Sequence variants of an antibody Fv against FDXACB1

The target is human ferredoxin-fold anticodon-binding domain-containing protein 1 (FDXACB1).

Target sequence: LYPPCYVHDVSFWIDQKKGFDELEFHTVARAVSQDTIISIQFLSRFQHPKTQQVSLCYRLTYQTCDKALTQQQVASMQSQFRKEIQQHLYVIPR

Starting Fv, with VH and VL each numbered sequentially: VH: QVQLVQSGAEVKKPGATVKISCKVSGYTFTDYYMHWVQQAPGKGLEWMGRVDPEDGMTKYDPKFQGRVTITADTSTDTAYMELSSLRSEDTAVYYCARDYQDDNYWRYFDYWGQGTLVTVSS VL: DIVMTQSPDSLAVSLGERATINCKSSQSVLYGPDNKNYLAWYQQKPGQPPKLLIYYASTRESGVPDRFSGSGSGTDFTLTISSLQAEDVAVYYCQQYYSTPTFGQGTKLEQL

Predicted structure:
Amino acid sequence: LYPPCYVHDVSFWIDQKKGFDELEFHTVARAVSQDTIISIQFLSRFQHPKTQQVSLCYRLTYQTCDKALTQQQVASMQSQFRKEIQQHLYVIPR
Amino acid sequence: QVQLVQSGAEVKKPGATVKISCKVSGYTFTDYYMHWVQQAPGKGLEWMGRVDPEDGMTKYDPKFQGRVTITADTSTDTAYMELSSLRSEDTAVYYCARDYQDDNYWRYFDYWGQGTLVTVSS
Amino acid sequence: DIVMTQSPDSLAVSLGERATINCKSSQSVLYGPDNKNYLAWYQQKPGQPPKLLIYYASTRESGVPDRFSGSGSGTDFTLTISSLQAEDVAVYYCQQYYSTPTFGQGTKLEQL
């Protein structure tokens, strides 16, 4: 009776010189999901002790008000989102 | 000692183009972005854009997109800002500024050039 | 764009007295990955470029006197000069760098 809610985490290596644009990350998430992502929560920052590479992890929550999302629709949105951030934000998805 | 030294003042007519240089010393030019900031007389500061001297990639504020070109020459450790189709409201002091490097895409500016006055008058 | 609004536009303060300049952003400038406020303060004297005073809202740049301090979080920020000196007469700007850099309109600080 309630619309299902899907949670997916995304983690990625950033380019430390070019930097990570968190506001643009939110913009890409909204565009790809057509506003189906209702929450974006920062979870963690990890710096690899030998390489000094930095990765970030965010939690995305997918939900609609009026129609149930399917797991397949959400998986498609998540896959596209991973591609889009790689192209636009200089990140490498993990 | 970090220094950013800009080219001298310029007087231009409407419709002309200006190109301002910013020569750096005291640090590795390719390690930091170079930014350009406009300050019209009696007005505040407006960010115009930036270049990564290492690979030449740029980002521009939409207000200046299409009229500004920012470049870097690593053989001379010099950044340039070119502003075309000049109008009287482009009369301003133009600064180059070095960012501080961290994880974030956007930065604050720890060193500034002395400024270059561009006057646009008919 | 994130709009930065300073108050007051101008301020006159007696030597040795406290000066307070406020800066408000149209949205939060708190960067999630490091939990820092991406706000800087600059001082600009006539005929000179801006000089960085404070970054991350409250961290003083090297060589900046202790009388300058920054505070605030999220959208509301304050620059405080605890005891005004004659050389502190200048225009002060806040700047956010959470997104495309934008500056406040400036606050002119004068000696009363």
């Amino acid at each position: 009776l309630y619309p299902p809610c899907y949670v997916h985490d995304v983690s990625f290596w950033i380019d430390q010189k070019k930097g990570f644009d968190e506001l643009e990350f939110h913009t890409v998430a909204r565009a790809v999901s057509q506003d189906t992502i209702i929450s974006i929560q920062f979870l963690s920052r990890f710096q690899h002790p030998k390489t000094q590479q930095v990765s970030l992890c965010y939690r995305l929550t997918y939900q609609t008000c009026d129609k149930a999302l399917t797991q397949q629709q959400v998986a498609s949105m998540q896959s596209q989102f991973r591609k889009e951030i790689q192209q636009h934000l200089y990140v490498i998805p993990r | 000692q970090v220094q950013l030294v800009q080219s001298g003042a310029e007087v231009k007519k409407p419709g002309a183009t200006v190109k301002i240089s910013c020569k750096v010393s005291g640090y590795t030019f390719t390690d930091y972005y170079m930014h350009w900031v406009q300050q019209a007389p009696g007005k505040g500061l407006e960010w115009m854009g930036r270049v990564d001297p290492e690979d030449g990639m740029t980002k521009y504020d939409p207000k200046f997109q299409g009229r500004v070109t920012i470049t870097a020459d690593t053989s001379t450790d010099t950044a340039y800002m070119e502003l075309s189709s000049l109008r009287s409201e482009d009369t301003a002091v133009y600064y180059c500024a070095r960012d501080y490097q961290d994880d974030n895409y956007w930065r604050y500016f720890d060193y500034w050039g002395q400024g270059t006055l561009v006057t646009v008058s008919s | 764009d994130i709009v930065m609004t300073q108050s007051p536009d101008s301020l006159a303060v007696s030597l040795g007295e406290r000066a307070t300049i406020n800066c408000k952003s149209s949205q939060s400038v708190l960067y999630g990955p490091d939990n820092k406020n991406y706000l800087a303060w600059y001082q600009q004297k006539p005929g000179q470029p801006p000089k960085l005073l404070i970054y991350y809202a409250s961290t003083r740049e090297s060589g900046v006197p202790d009388r300058f301090s920054g505070s605030g979080s999220g959208t509301d920020f304050t620059l405080t000069i605890s005891s005004l000196q004659a050389e502190d007469v200048a225009v002060y700007y806040c700047q956010q760098y959470y997104s495309t850099p934008t500056f406040g309109q400036g606050t002119k600080l004068e000696q009363l």

Every structure here, and every gain, loss or tie in binding, is computed rather than measured.

1. Here is what VH Met57→Gln does to this binder: it leaves predicted affinity about the same. The starting Fv has no reliably modelled position on the target, so the contacts of Met57, in CDR-H2, are unknown. Gln57 forms a hydrogen bond with target Lys18, but this brings no clear advantage. The starting Fv remains the parent sequence, the best design so far and the basis for the next mutant.

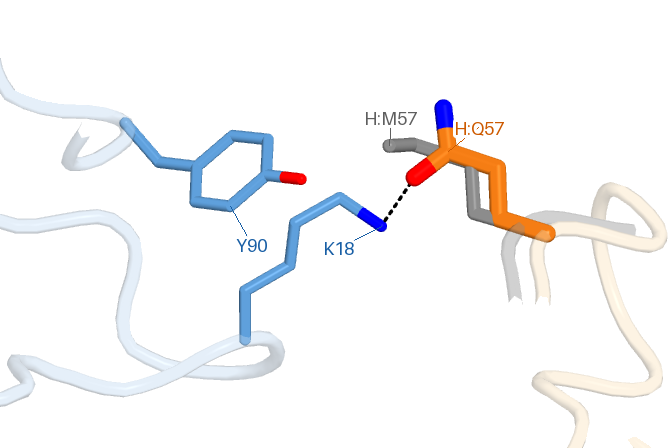
VH Met57→Gln beside target Lys18 and Tyr90, with the old side chain in gray, the new one in orange and target residues in blue. In every panel, a dashed line is a polar contact in that particular model; the description keeps to bonds found in a majority of the models.

2. VL Ser99→Leu is expected to lower affinity for the target. The substitution replaces a small polar side chain in CDR-L3 with a larger hydrophobic one. Neither version can be placed on the target with confidence, so contacts cannot explain the loss. Ser99 stays.

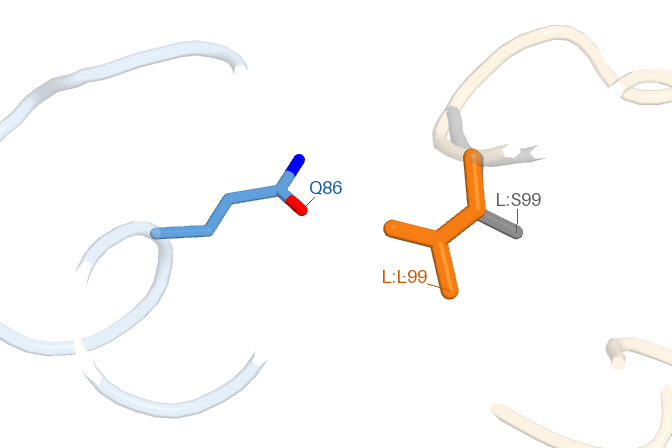
VL Ser99→Leu with target Gln86, the parent overlaid on the mutant's pose.

3. Applied to this binder, VH Trp106→His is predicted to be detrimental to binding. Histidine keeps an aromatic ring at this CDR-H3 position but is smaller and more polar. The binding geometry is uncertain before and after, which leaves the cause open. The parent sequence keeps Trp106.

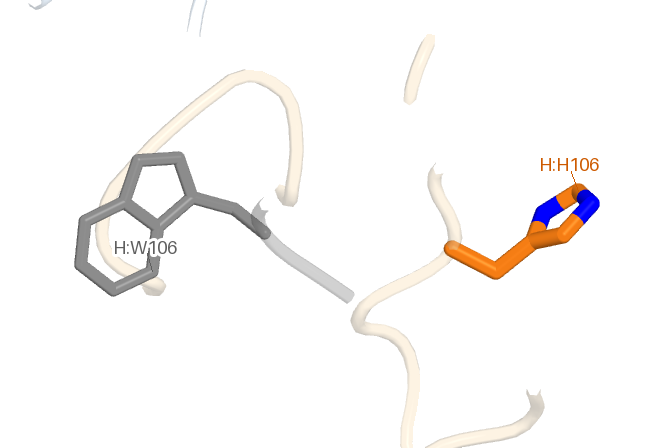
VH Trp106→His, the parent overlaid on the mutant's pose, with no target residue near enough to draw.

4. Introduced into the parent sequence, VH Met57→Glu produces a gain in predicted binding. Where the methionine version has no dependable pose, Glu57 forms a salt bridge with target Lys18 and both hydrogen-bonds to and rests against target Tyr90. Glutamine is nearly the same shape and gives no gain, so the negative charge is probably what helps in this background. Glu57 is carried forward.

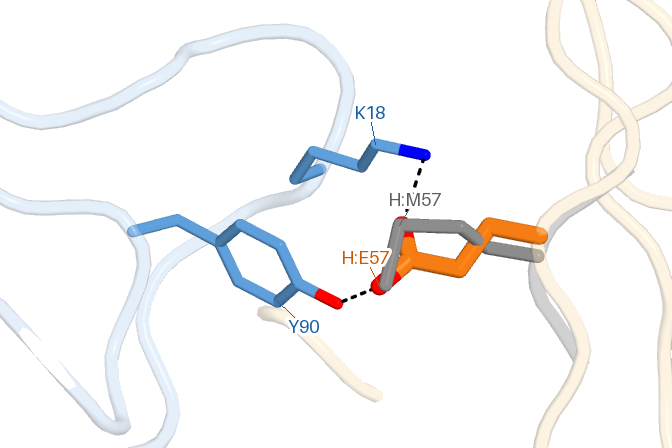
VH Met57→Glu beside target Lys18 and Tyr90.

5. When VL Gly32→Tyr is applied, binding is expected to weaken sharply. In the parent sequence, the backbone of this CDR-L1 glycine hydrogen-bonds to target Glu22. With tyrosine, the Fv no longer settles into a well-defined pose. A backbone that lies so close to the target may leave too little room for an aromatic ring. The substitution is dropped.

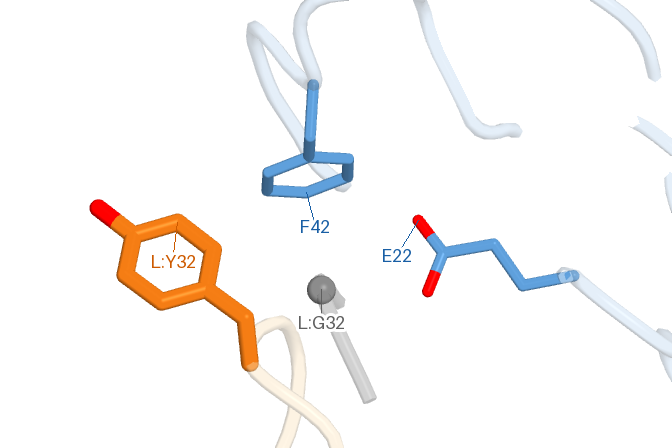
VL Gly32→Tyr beside target Glu22 and Phe42.

6. Here is what VH Asn104→Tyr and VL Pro33→Ala do together: they keep predicted affinity roughly unchanged. VH Asn104 grazes target Lys18, Gly19 and Phe20, and the tyrosine makes similarly faint contact with target Gly19, Phe20, Glu22 and Leu23. VL Pro33 lies against target Phe42 and Leu56, whereas alanine keeps Phe42, gives up Leu56 and adds a backbone hydrogen bond to target Glu22. Elsewhere, VH Gln101 settles against target Gln16 and Lys17, and VH Arg107 gains a hydrogen bond to the Gln16 backbone. However, VH Trp106 loses its hydrogen bond to target Asp21, and VL Tyr98 loses its hydrogen bond and packing with target Glu22. The gains and losses may cancel, although the separate effect of each substitution is unknown. Neither is kept.

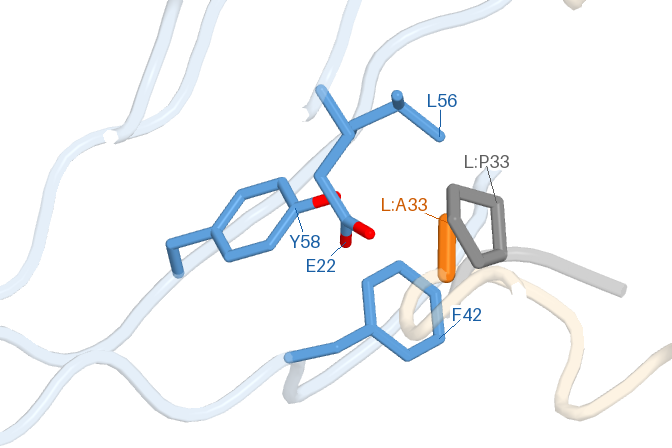
VL Pro33→Ala among target Glu22, Phe42, Leu56 and Tyr58.

7. VH Trp106→Met is expected to lower affinity for the target. Trp106 hydrogen-bonds to target Asp21 in the parent sequence, while the mutant cannot be positioned reliably. Methionine is hydrophobic but has no side-chain donor. Since histidine can donate a hydrogen bond and also fares worse, the position may need the size and shape of the indole as well as its NH group. Trp106 is retained.

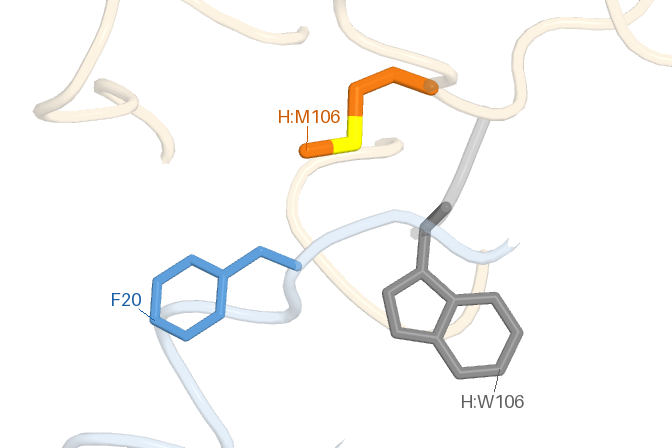
VH Trp106→Met with target Phe20, the parent overlaid on the mutant's pose.

8. Applied together, VH Gln101→Asn and VH Asn104→Ser are predicted to be highly beneficial for binding. Both shorten a CDR-H3 side chain while keeping it polar. Gln101 brushes target Lys17, and Asn101 brushes target Gln16 instead. Ser104, like the asparagine before it, only skims target Lys18, Gly19 and Phe20. These marginal contacts do not explain so large a gain. Smaller side chains might let the loop sit more comfortably, but neither substitution can be credited alone. Both enter the parent sequence.

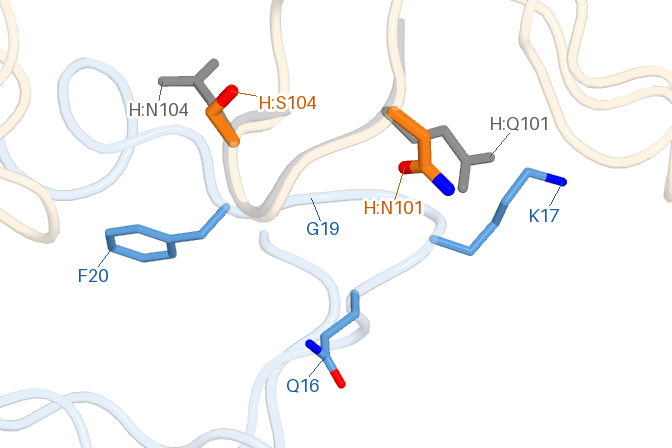
VH Gln101→Asn and VH Asn104→Ser beside target Gln16, Lys17, Gly19 and Phe20.

9. Introduced into the parent sequence, VH Glu57→Leu produces almost no net change in predicted binding. Leucine still leans on target Tyr90 but gives up the hydrogen bond to it and the salt bridge with target Lys18. Hydrogen bonds also disappear between VH Asp103 and target Gln16, VH Arg107 and the target Lys17 backbone, and VL Tyr31 and the target Phe20 backbone. These losses do not readily account for a tie. Hydrophobic contact with the tyrosine ring may compensate, or the charge may matter less now that CDR-H3 has changed. Glu57 stays.

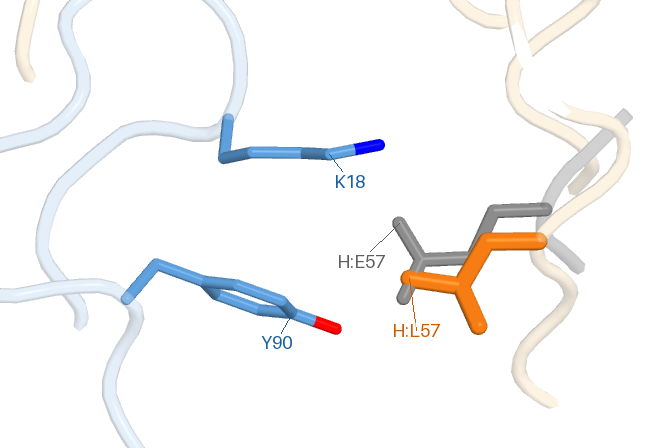
VH Glu57→Leu beside target Lys18 and Tyr90.

10. When VL Gly32→Val is applied, modelled binding weakens greatly. Valine reaches target Phe42, but the backbone hydrogen bond to target Glu22 is lost. In the other chain, VH Tyr105 loses its packing against target Gly19 and Tyr90 and its main-chain hydrogen bond with target Phe20. Valine branches right next to the backbone, and that bulk plausibly shifts the Fv on the target, in line with the result for tyrosine at this position. The parent sequence is unchanged.

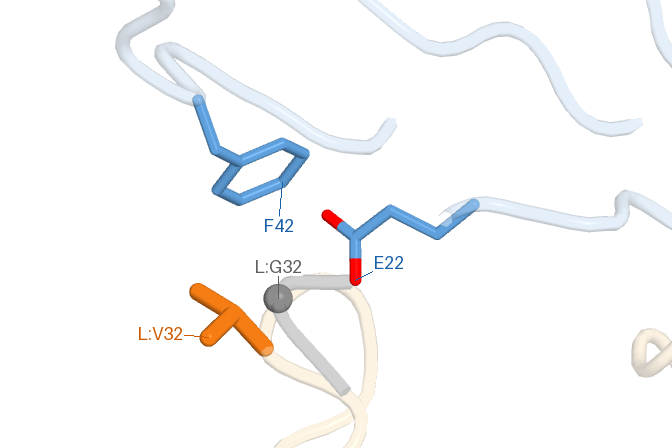
VL Gly32→Val beside target Glu22 and Phe42.

11. Here is what VH Asn101→Gln and VH Asp103→Lys do to this binder: they lower predicted affinity steeply. Asn101 has only a glancing contact with target Gln16. Asp103 is much more involved, touching target Ile14, hydrogen-bonding to Gln16, pairing backbone to backbone with Phe20 and forming a salt bridge with Arg45. The mutant has no trustworthy pose. Placing a positive charge near target Arg45 is a likely cause, but restoring VH Gln101 also undoes part of an earlier favorable pair, so the effects cannot be separated. Both substitutions are discarded.

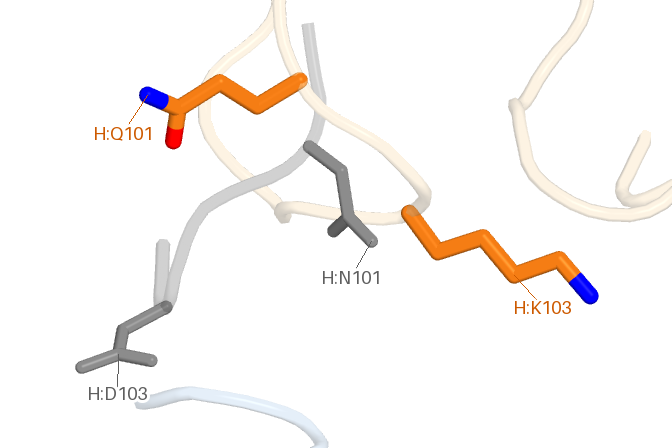
VH Asn101→Gln and VH Asp103→Lys, the parent overlaid on the mutant's pose, with no target residue near enough to draw.

12. VL Gly32→Ser is expected to raise affinity for the target by a wide margin. Serine preserves the backbone hydrogen bond that glycine makes to target Glu22, adds a side-chain hydrogen bond to the same residue and fits against target Phe42. Valine also reaches Phe42, so that contact alone is not enough. Serine seems small enough to leave the backbone in place, unlike valine or tyrosine, while its hydroxyl suits the nearby carboxylate. Ser32 joins the parent sequence.

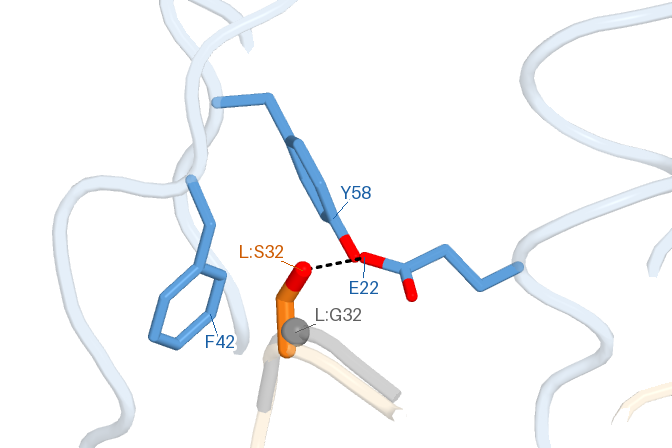
VL Gly32→Ser beside target Glu22, Phe42 and Tyr58.

13. Applied to this binder, VL Leu30→Asn is predicted to be about neutral for binding. Either residue makes only slight contact with target Glu22, which suggests that this CDR-L1 position lies at a tolerant edge of the interface. The mutant loses the packing of VH Glu57 against target Tyr90, along with the hydrogen bonds of VH Asp103 to target Gln16 and VL Tyr31 to the target Phe20 backbone, at no evident cost. Leu30 stays.

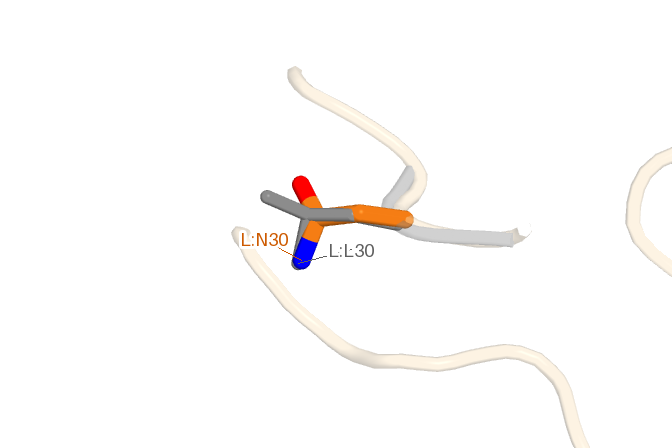
VL Leu30→Asn, with no target residue near enough to draw.

14. Introduced into the parent sequence, VH Asp52→Glu produces a large loss in predicted binding. Asp52, in CDR-H2, forms salt bridges with target Lys17 and Lys18, whereas the mutant's placement on the target is uncertain. Glutamate has the same charge and is just one methylene longer, so the exact position of the carboxylate probably matters here. Asp52 is retained.

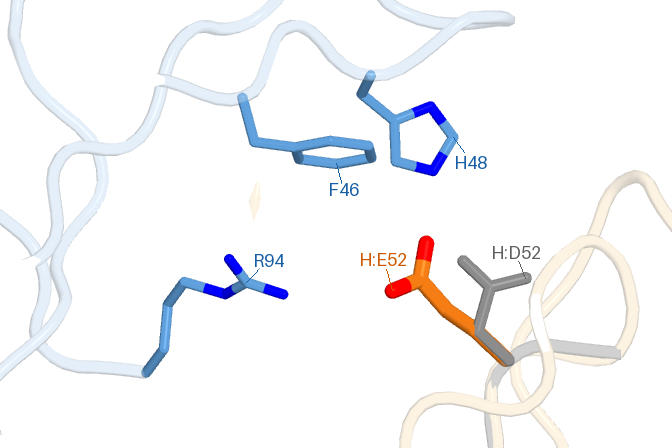
VH Asp52→Glu with target Phe46, His48 and Arg94, the parent overlaid on the mutant's pose.

The best design overall is mutant 12, which carries VH Met57→Glu, VH Gln101→Asn, VH Asn104→Ser and VL Gly32→Ser. It is predicted to bind far better than the starting Fv, and its interface is modelled with confidence.

Final Fv: VH: QVQLVQSGAEVKKPGATVKISCKVSGYTFTDYYMHWVQQAPGKGLEWMGRVDPEDGETKYDPKFQGRVTITADTSTDTAYMELSSLRSEDTAVYYCARDYNDDSYWRYFDYWGQGTLVTVSS VL: DIVMTQSPDSLAVSLGERATINCKSSQSVLYSPDNKNYLAWYQQKPGQPPKLLIYYASTRESGVPDRFSGSGSGTDFTLTISSLQAEDVAVYYCQQYYSTPTFGQGTKLEQL

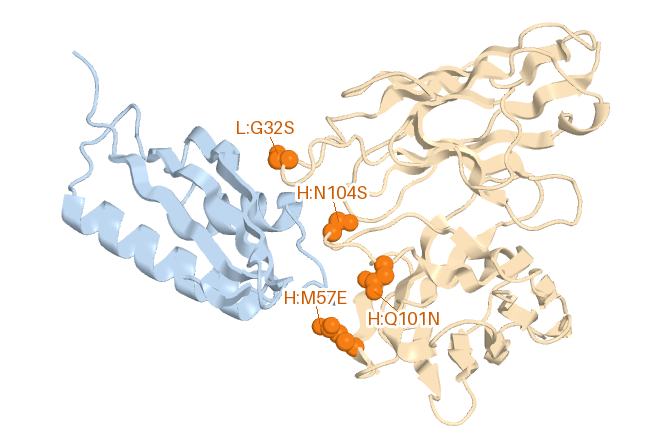
The final complex, with the target in pale blue, the Fv in pale orange and the side chains that differ from the start as orange spheres.

Against this target, the predictions favor an acidic CDR-H2 facing the loop residues Lys17 and Lys18. VH Asp52, Glu54, Asp55 and Glu57 supply the salt bridges, supported by hydrogen bonds from VH Thr30 and Tyr33. VH position 52 prefers the short reach of aspartate, while position 57 accepts leucine about as well as glutamate in the later background.

In CDR-H3, they favor an acidic VH Asp103 facing target Arg45, an aromatic VH Tyr105 lying along target Gly19 to Asp21 and Tyr90, and VH Trp106 hydrogen-bonded to target Asp21. VH Arg107 holds the backbone of target Lys17. Among the combinations tried at VH positions 101 and 104, the short polar pair of asparagine and serine does best.

In VL, the favored residue at position 32 is a small hydrogen-bond donor, serine, directed at target Glu22. Around it, VL Tyr31 and Tyr98 also engage Glu22, VL Pro33 covers the hydrophobic target residues Phe42 and Leu56, and VL Ser99 sits against target Leu23. The changes to avoid, by these predictions, are bulky or branched residues at VL 32, leucine at VL 99, histidine or methionine at VH 106, a longer acid at VH 52 and probably a positive charge at VH 103.